# Redesigning a minibinder against a Cupriavidus porin

The target is a porin from Cupriavidus, a member of a family of channels in bacterial outer membranes. Its binding site combines strands, loops and short helical stretches, with charged residues beside aromatic ones. Our 94-residue minibinder meets it mainly through two helices and the loop between them.

Target sequence: MRRTQYAAAAAGALAFQIFGAHAQSAVTLYGLTDVFLGSVKNSGAPARTSVLNNGGMTTSYFGLRGREDLGAGMGAFFALESYLRMDSGSSGRFTGDPLFARGAYVGLDGDFGKIALGRNANPYFVSTLSFNAFRDSFTFSPMMLHTFIASGLGKPSIQGDTAWSNSVLYTTPSWGGLTGNVIYALGESPGHSGQGSYGANITYAGGKFSATLAAQYVAIAPLFNNGATTQKAIQAGISYDFVVTKLFAQYQYANSNNTLRDNTYSLGASTPVGAGNVLIAWAHTARSFTGTESQRRNTASVGYDYFLSKRTDVYINYMYDKVSGLATGNSFGLGIRHRF

Starting binder: KKKRKIKVSLTLEDIYLNFGGWGIKPSESDLLRLGRTLLMRQLLDEVDDDDENADEILAVYERLYEKKVKKFIANGLNFFNPDLDEDEEEEFEE

In silico complex, binder last:
């Protein structure tokens, strides 16, 4: 019986039976496309650029995910997520970005929580995006711009990427609305074990109130950090849902090699209006070098995000941006976002 | 008088896609806020501007959506359980 089944015609059927018998959990293809027509000028930029551009509210991406039920409440899961630029059709956030730069991990979940190995978004980034009105908009969120985008100040407050390769991420079960995450990323320097980055957060959600604390330590290559080789950062965020509006506040402190220090403050609001939300956000960063304040940045955004369906929204945004000593910048965009 | 079937259709996939897939489990408050936006979209699509029953229809939508959210929360937002994706519906007599 088995020998005849290994004939060329039957080989596919047997392989399907072996691998697909009870691992037929669907692999889900999903993603988000976000395109805007607009004009972008951050503070100090030499010229205004009028563009069709990618990701006014969300950096476009697609992904594959799945889970296999292993029984007794335990499962195995994976995700592969790839950024793309809708304006050009190019892969990644930029040329040379890894194919699955948004995430590439495999793991187990169960009563113990979740553990994921691979390229994981770090908890500090997730806390940052969760406690501002523009969430993970790298174009129009003042908090994301100050924290992660190298513009205006010459470099962002947080060094390193929003996701870490070579990482292990553990997520606790939820305990009365409290969840914790811990991440460790191995250093990639040849011959240097123990040079790694690590981080953690805790997040509480109870009723109308949410809060987070996050911290991370990043081993930074000195190439672009003026001799700095390590960075420590801490952040707190709160939100409260007043129903008529939801308010957000965040604070972060970043210290690079005990010489470059940033203090960042952010406020925001999300107000339901019709089938959409009016979004308002502000961030302020005070940067000090060797104990002397050297730069300040203020950025504010207002927008309206209107839903055409549960999968499609359109938005219009404006952002003001000012770094001390540099020319004022402003940006606006009219865009569409579709989730599949 | 006519009967109108009022249906709330929201899936775990819709929730996942709205919260960015960052491994975030939204709070009950987040889900209710998402629901209000989608409810208003649905009301604008399905109820004429001059419909005298608009407020009553909105109340039915709110009740059904709250029921759906509580079901998702009670089941731990298990994104791999399609049984949670069943529509909530109620007949309304115009």
């Amino acid at each position: 019986m088995r020998r005849t089944q290994y004939a060329a015609a039957a080989a596919g059927a047997l392989a399907f039976q072996i691998f697909g018998a009870h691992a037929q959990s669907a692999v889900t293809l999903y993603g988000l496309t976000d395109v805007f027509l607009g004009s972008v000028k951050n503070s100090g930029a030499p010229a205004r650029t009028s563009v069709l551009n990618n990701g006014g509210m969300t950096t476009s991406y697609f992904g594959l995910r799945g889970r296999e039920d292993l029984g007794a409440g335990m499962g195995a899961f994976f995700a592969l997520e790839s950024y793309l630029r809708m304006d050009s059709g190019s892969s990644g956030r930029f040329t040379g970005d890894p194919l699955f730069a948004r995430g590439a991990y495999v793991g187990l979940d169960g009563d113990f929580g979740k553990i994921a190995l691979g390229r994981n978004a770090n908890p500090y980034f997730v806390s940052t995006l969760s406690f501002n009105a523009f969430r993970d908009s790298f174009t129009f969120s003042p908090m994301m711009l100050h924290t992660f985008i190298a513009s205006g100040l010459g470099k962002p407050s947080i060094q390193g990427d929003t996701a870490w390769s070579n990482s292990v991420l553990y997520t606790t079960p939820s305990w009365g609305g409290l969840t914790g995450n811990v991440i460790y990323a191995l250093g990639e320097s040849p011959g240097h074990s123990g040079q790694g980055s690590y981080g953690a957060n805790i997040t509480y959600a109870g009723g109308k109130f949410s809060a987070t604390l996050a911290a991370q330590y990043v081993a930074i290559a000195p190439l672009f950090n003026n001799g700095a080789t390590t960075q420590k950062a801490i952040q707190a965020g709160i939100s409260y849902d007043f129903v008529v509006t939801k308010l957000f506040a965040q604070y972060q402190y970043a210290n690079s090699n005990n010489t470059l220090r940033d203090n960042t403050y952010s406020l925001g609001a999300s107000t339901p209006v019709g089938a959409g939300n009016v979004l308002i956000a502000w961030a302020h960063t005070a940067r000090s070098f060797t104990g002397t304040e050297s730069q300040r940045r203020n950025t504010a955004s207002v927008g309206y995000d209107y839903f055409l369906s549960k999968r499609t929204d359109v938005y219009i945004n404006y952002m003001y941006d000012k770094v001390s000593g540099l020319a004022t910048g402003n940006s606006f965009g009219l865009g569409i976002r579709h989730r599949f | 008088k006519k009967k109108r079937k009022i249906k709330v259709s929201l899936t775990l996939e819709d929730i996942y896609l709205n919260f960015g897939g960052w491994g975030i489990k939204p709070s009950e408050s987040d889900l209710l806020r998402l629901g209000r936006t989608l409810l208003m979209r649905q009301l604008l699509d399905e109820v004429d501007d001059d419909d005298e029953n608009a407020d009553e229809i909105l109340a039915v939508y709110e009740r059904l959506y709250e029921k759906k959210v509580k079901k998702f929360i009670a089941n731990g937002l298990n994104f791999f359980n399609p049984d949670l994706d069943e529509d909530e519906e109620e007949e309304f007599e115009e």

Every structure and every change in binding here is computed, not measured at the bench. Each round makes replacements in the binder and is compared with the working design, the best so far.

## Leu17Val + Ser29Lys + Arg41Ala

Is Leu17Val + Ser29Lys + Arg41Ala favourable for binding? No, it is predicted to be strongly unfavourable. In the first helix, Val17 loses leucine's contacts with target Tyr30 and Arg311. In the second, Lys29 gives up a hydrogen bond to target Asp241, and Ala41 cannot make arginine's hydrogen bonds to target Tyr306 and the Phe307 backbone. Any of these losses could matter.

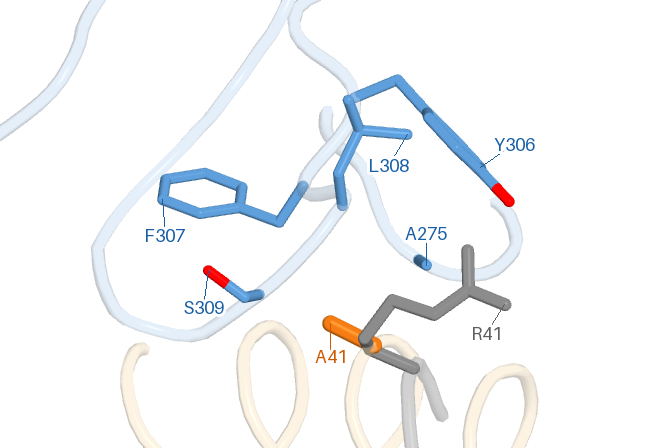
Arg41Ala near target Tyr306, Phe307 and Leu308, with the old side chain gray, the new one orange and target residues blue. These views use one predicted model apiece and draw its polar contacts as dashes; the text goes by what most predictions agree on, which may be fewer bonds.

## Arg36Glu + Thr37Gln + Arg41Ala

Does Arg36Glu + Thr37Gln + Arg41Ala make a better or a worse binder? A worse one, by prediction. Along the second helix, Gln37 gains a hydrogen bond to target Asn277, but Glu36 loses contact with target Pro272 and Ala41 again forfeits its hydrogen bonds. The gain apparently cannot cover the losses.

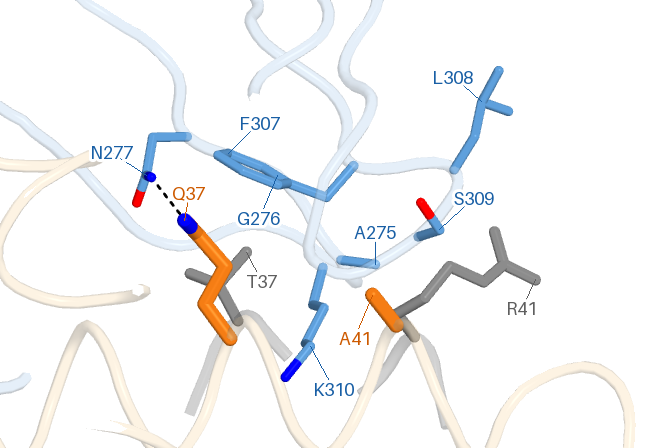
Arg41Ala and Thr37Gln near target Asn277 and Phe307.

## Ile24Asp + Ser27Arg

Does Ile24Asp + Ser27Arg give the target a stronger partner? No, a weaker one is expected. In the connecting loop, Asp24 keeps isoleucine's contact with target Val126 and adds a salt bridge to Arg135. Arg27 bonds to the target's Ser130 backbone but lies near its Arg135 and Lys246, so repulsion may outweigh the new bonds.

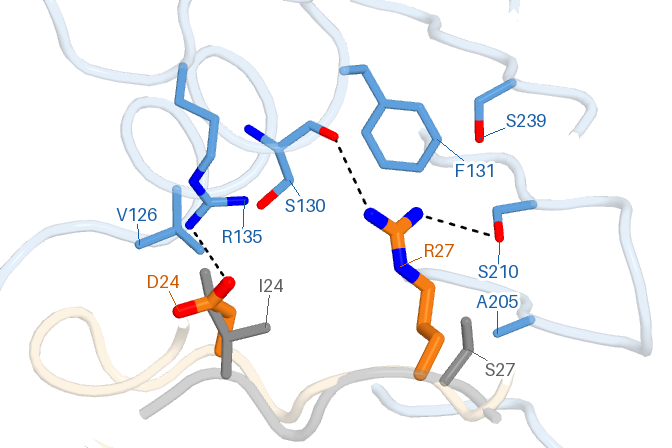
Ser27Arg and Ile24Asp near target Val126, Ser130 and Arg135.

## Ile24Lys + Ser29Thr + Arg36Ala

How would you describe the impact of Ile24Lys + Ser29Thr + Arg36Ala? Most likely very negative, according to the prediction. The original residues touch target Val126, Asp241 and Pro272, respectively. The variant cannot be placed reliably on the target, so we have no new contacts to explain the drop.

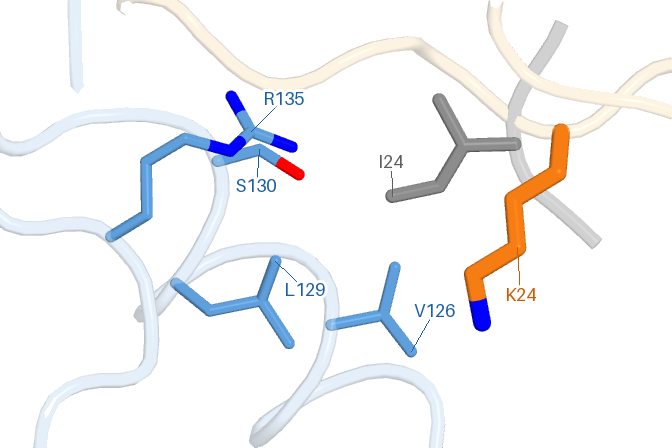
Ile24Lys, laid onto the earlier design's pose, near target Val126, Leu129 and Arg135.

## Arg41Tyr

Does Arg41Tyr weaken or strengthen binding? It greatly weakens predicted binding, leaving no trustworthy arrangement of the complex. This replacement stands alone, so position 41 is responsible. Arginine lies along target Phe307, Leu308 and Ser309 while bonding to Tyr306 and the Phe307 backbone. A rigid ring probably cannot reproduce that flexible reach and those hydrogen bonds.

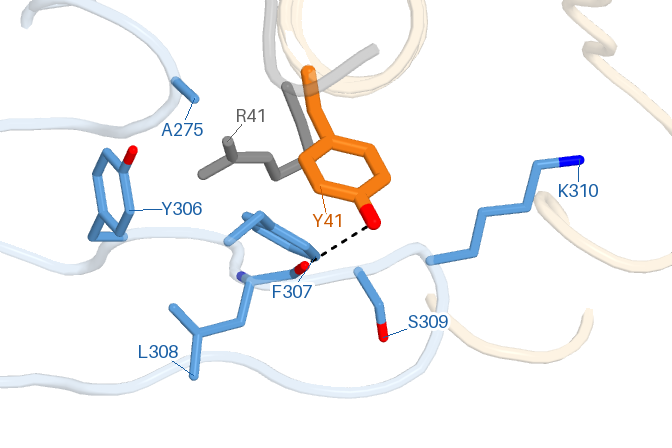
Arg41Tyr near target Tyr306, Phe307, Leu308 and Ser309.

## Phe80Met

Is the binder worse after Phe80Met? No, it is expected to bind about the same. This loop phenylalanine rests against target Gly66 and Arg67, whereas methionine only grazes Arg67. The contact seems to contribute little, and the working design remains the starting sequence.

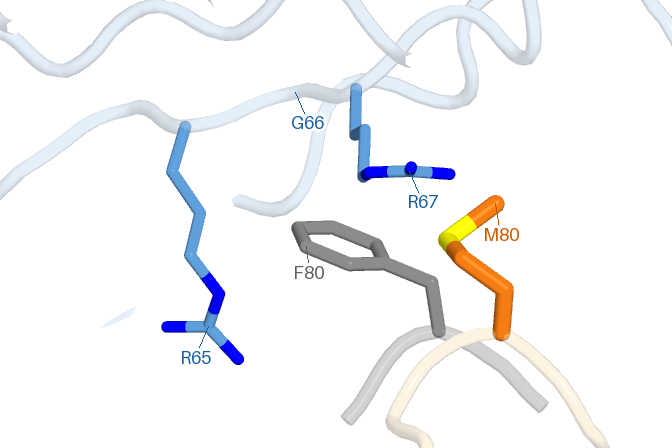
Phe80Met near target Gly66 and Arg67.

## Arg33Tyr + Thr37Phe + Arg41Leu

Is Arg33Tyr + Thr37Phe + Arg41Leu a favourable change? No, it is computed to be highly unfavourable, and the binder's placement becomes uncertain. The second helix loses Arg33, which forms a salt bridge with target Asp241 and bonds to the Ser270 backbone, along with Arg41 and the small threonine against target Phe307. This surface may need polar partners more than hydrophobic bulk.

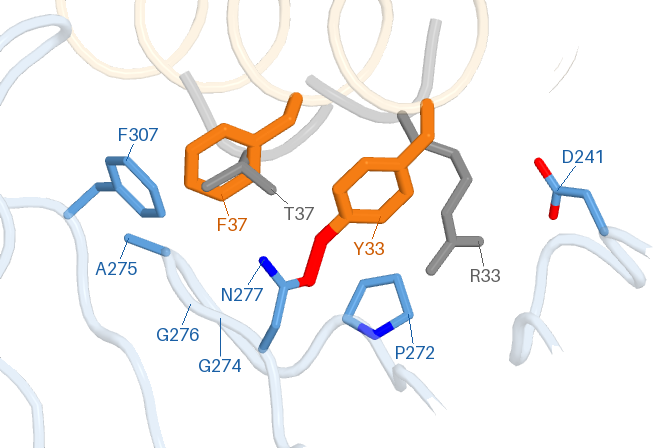
Arg33Tyr and Thr37Phe near target Asp241, Pro272 and Phe307.

## Tyr16Phe

Does Tyr16Phe make a better or a worse binder? A better one, by prediction, and it becomes the working design. Tyrosine in the first helix lies against target Tyr30 and Arg65, while phenylalanine, lacking the hydroxyl, only brushes Arg65. Elsewhere, binder Ser29 and Arg33 gain hydrogen bonds to target Lys246 and Asn277, but other contacts disappear. The contacts offer no clear explanation.

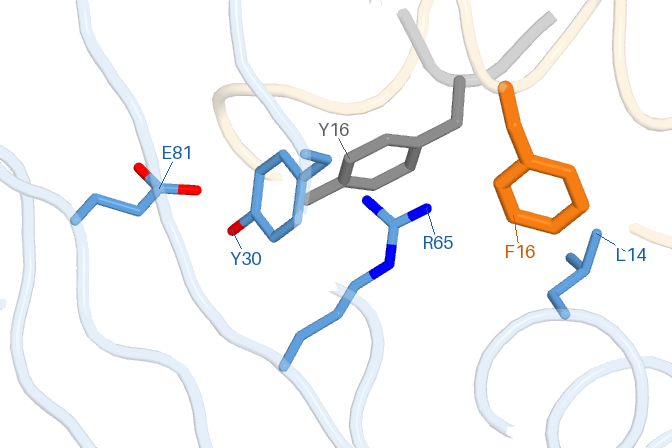
Tyr16Phe near target Tyr30 and Arg65.

## Ser9Ala + Arg36Trp + Asp85Ala

Does Ser9Ala + Arg36Trp + Asp85Ala give the target a stronger partner? No, a much weaker one is predicted, with no dependable binding position. Ala9 lacks the loop serine's hydroxyl that bonds to target Lys310. Trp36 replaces an arginine that bonds to the target's Val243 backbone, while Asp85 has no stable target contact to lose. The missing bonds or tryptophan's bulk could be responsible.

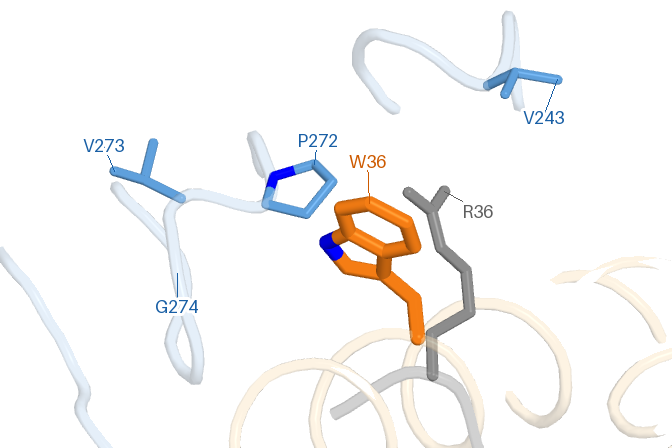
Arg36Trp near target Val243 and Pro272.

## Glu28Ser

What impact does Glu28Ser have? Most likely a negative one on predicted binding. Glutamate in the second helix rests on target Gly207, which serine scarcely reaches. Binder Ser29 and Arg36 also lose hydrogen bonds to target Lys246 and Val243, suggesting that the longer side chain helps seat this helix.

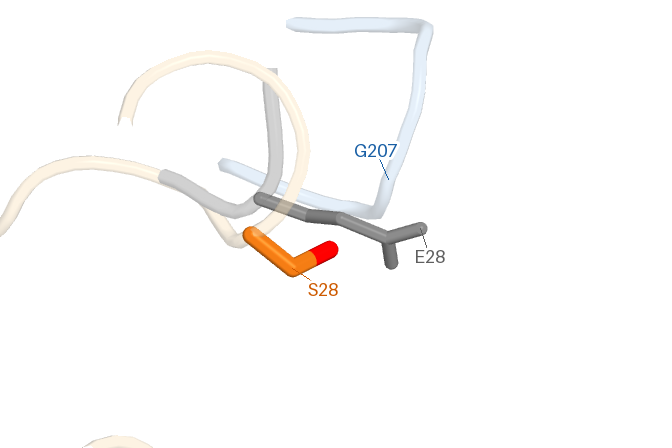
Glu28Ser near target Gly207.

## Phe92Glu

Does Phe92Glu weaken or strengthen binding? Neither, as predicted binding holds about steady. This strand position makes no lasting target contact with either side chain, which probably explains the tolerance. The working design keeps phenylalanine.

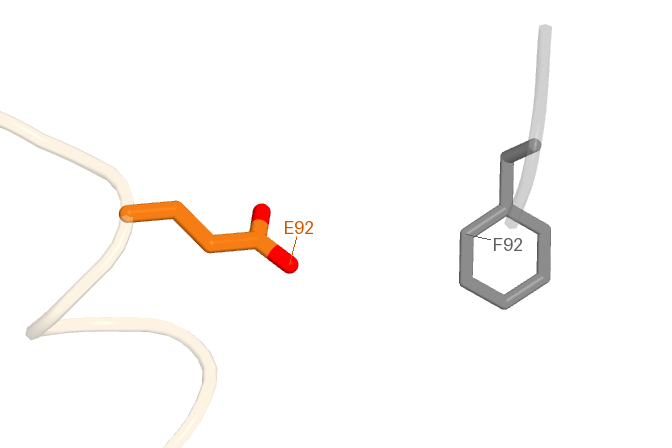
Phe92Glu, with the old binder laid onto the new pose and no target residue close enough to draw.

## Leu10Tyr + Asn18Tyr + Leu38Tyr

Is the binder worse after Leu10Tyr + Asn18Tyr + Leu38Tyr? No, it is predicted to bind better, and all three enter the working design. In the first helix, Tyr18 trades asparagine's hydrogen bond to target Arg339 for packing against Phe307. In the second, Tyr38 keeps leucine's contact with target Lys310 but leaves Phe307. Loop residue 10 hardly touches Lys310 either way. The new aromatic pairing is a plausible contributor, though its effect is not isolated.

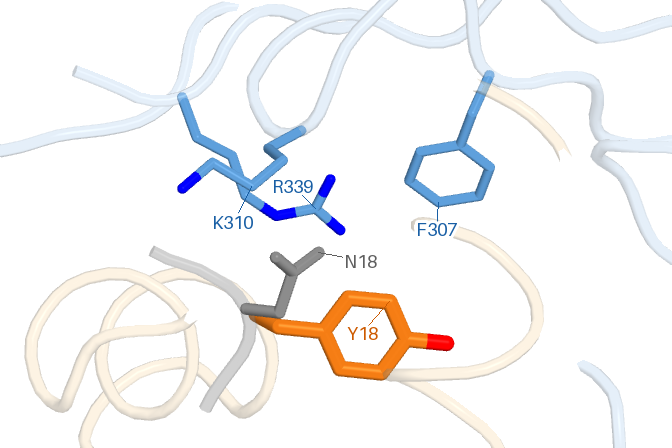
Asn18Tyr near target Phe307 and Arg339.

## Leu39Ala + Asn78Asp

Is Leu39Ala + Asn78Asp favourable for binding? Yes, it is predicted to be favourable, and the working design takes both. Neither position, one in the second helix and one in a loop, holds a steady target contact before or after. Binder Arg36 gains a salt bridge to target Asp241 and Arg33 packs against that same aspartate, so the benefit may be indirect.

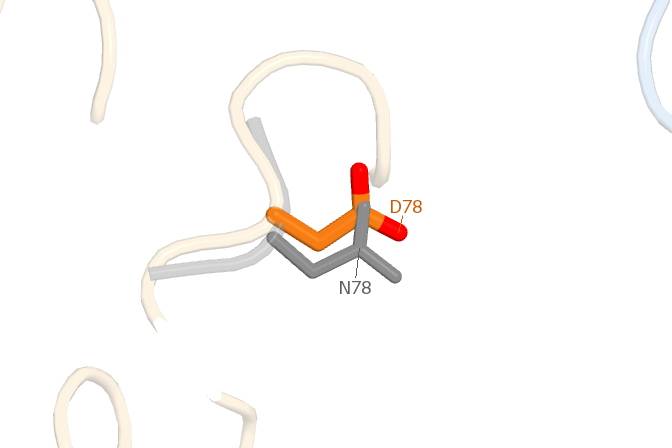
Asn78Asp, with no target residue close enough to draw.

## Tyr10His + Tyr18Ile + Gly20Glu

Does Tyr10His + Tyr18Ile + Gly20Glu make a better or a worse binder? A far worse one, by prediction. His10 loses a faint contact with target Lys310, and Ile18 leaves target Phe307 for Arg339. Glu20 loses glycine's backbone bond to target Arg102, although binder Gly21 picks one up. Binder Trp22 also slips off Arg102. Both the lost aromatic pairing and a rearranged loop are possible causes.

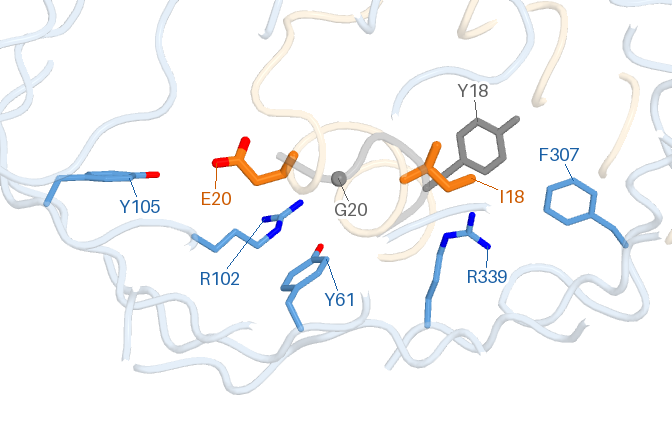
Gly20Glu and Tyr18Ile near target Arg102, Phe307 and Arg339.

## Ser9Pro + Met40Gln + Arg41Asp

Does Ser9Pro + Met40Gln + Arg41Asp give the target a stronger partner? No, a far weaker one is expected. Pro9 retains the backbone bond to target Lys310, and Gln40 retains methionine's contacts with target Gly274 and Ala275. The short, acidic Asp41 touches only Ala275, losing arginine's hydrogen bonds. That makes it the likeliest cause, consistent with Arg41Tyr.

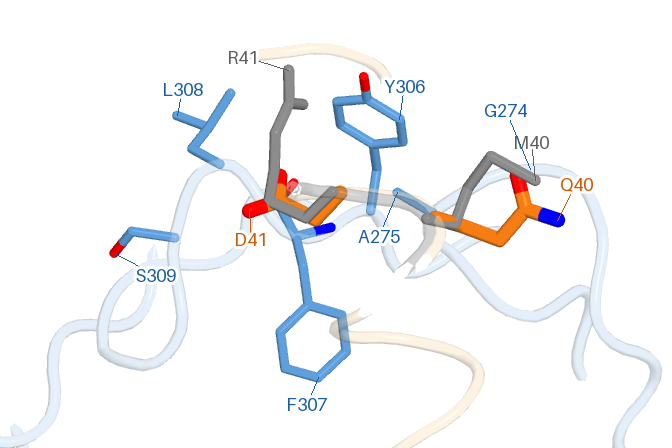
Arg41Asp and Met40Gln near target Ala275, Tyr306 and Phe307.

## What this target wants from a binder

The best design carries Leu10Tyr + Tyr16Phe + Asn18Tyr + Leu38Tyr + Leu39Ala + Asn78Asp. It is predicted to bind far better than the start, with a confidently modelled interface.

Final binder: KKKRKIKVSYTLEDIFLYFGGWGIKPSESDLLRLGRTYAMRQLLDEVDDDDENADEILAVYERLYEKKVKKFIANGLDFFNPDLDEDEEEEFEE

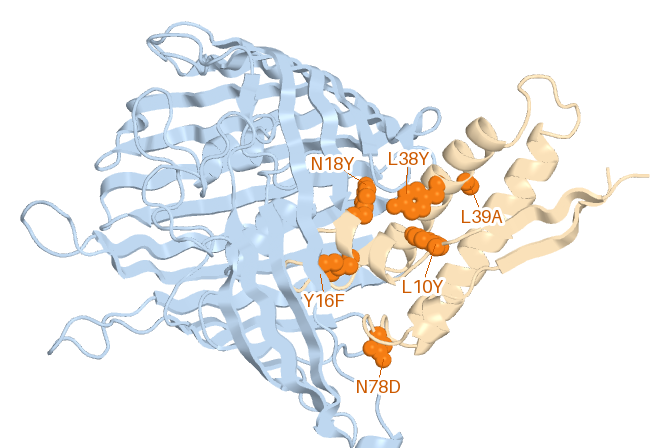
The final complex, with the target pale blue, the binder pale orange and side chains that differ from the start as orange spheres.

The predictions favor a long, polar reach from the second helix. Arg41, bonded to target Tyr306 and Phe307, has the clearest support, since every variant replacing it fares worse. Binder Arg33, Arg36 and Ser29 engage target Asp241, binder Asp30 pairs with target Lys246, and glutamate is preferred to serine at binder position 28.

In the first helix, they favor Phe16 against target Tyr30 and Arg65 and, less certainly, Leu17 against Arg339 and Tyr18 against Phe307. Binder Glu13 and Asp14 complement the target's basic Lys310 and Arg311 loop. The connecting loop keeps Gly20 beside target Arg102, Ile24 against Val126, and Trp22 against Phe125 and Leu129. The acidic residues 13, 14 and 30 and Trp22 are never replaced, so their importance is inferred from contacts alone.

The predictions argue against exchanging the second helix's arginines for short, acidic or hydrophobic residues and, more tentatively, against adding charge at binder positions 20, 24 and 27.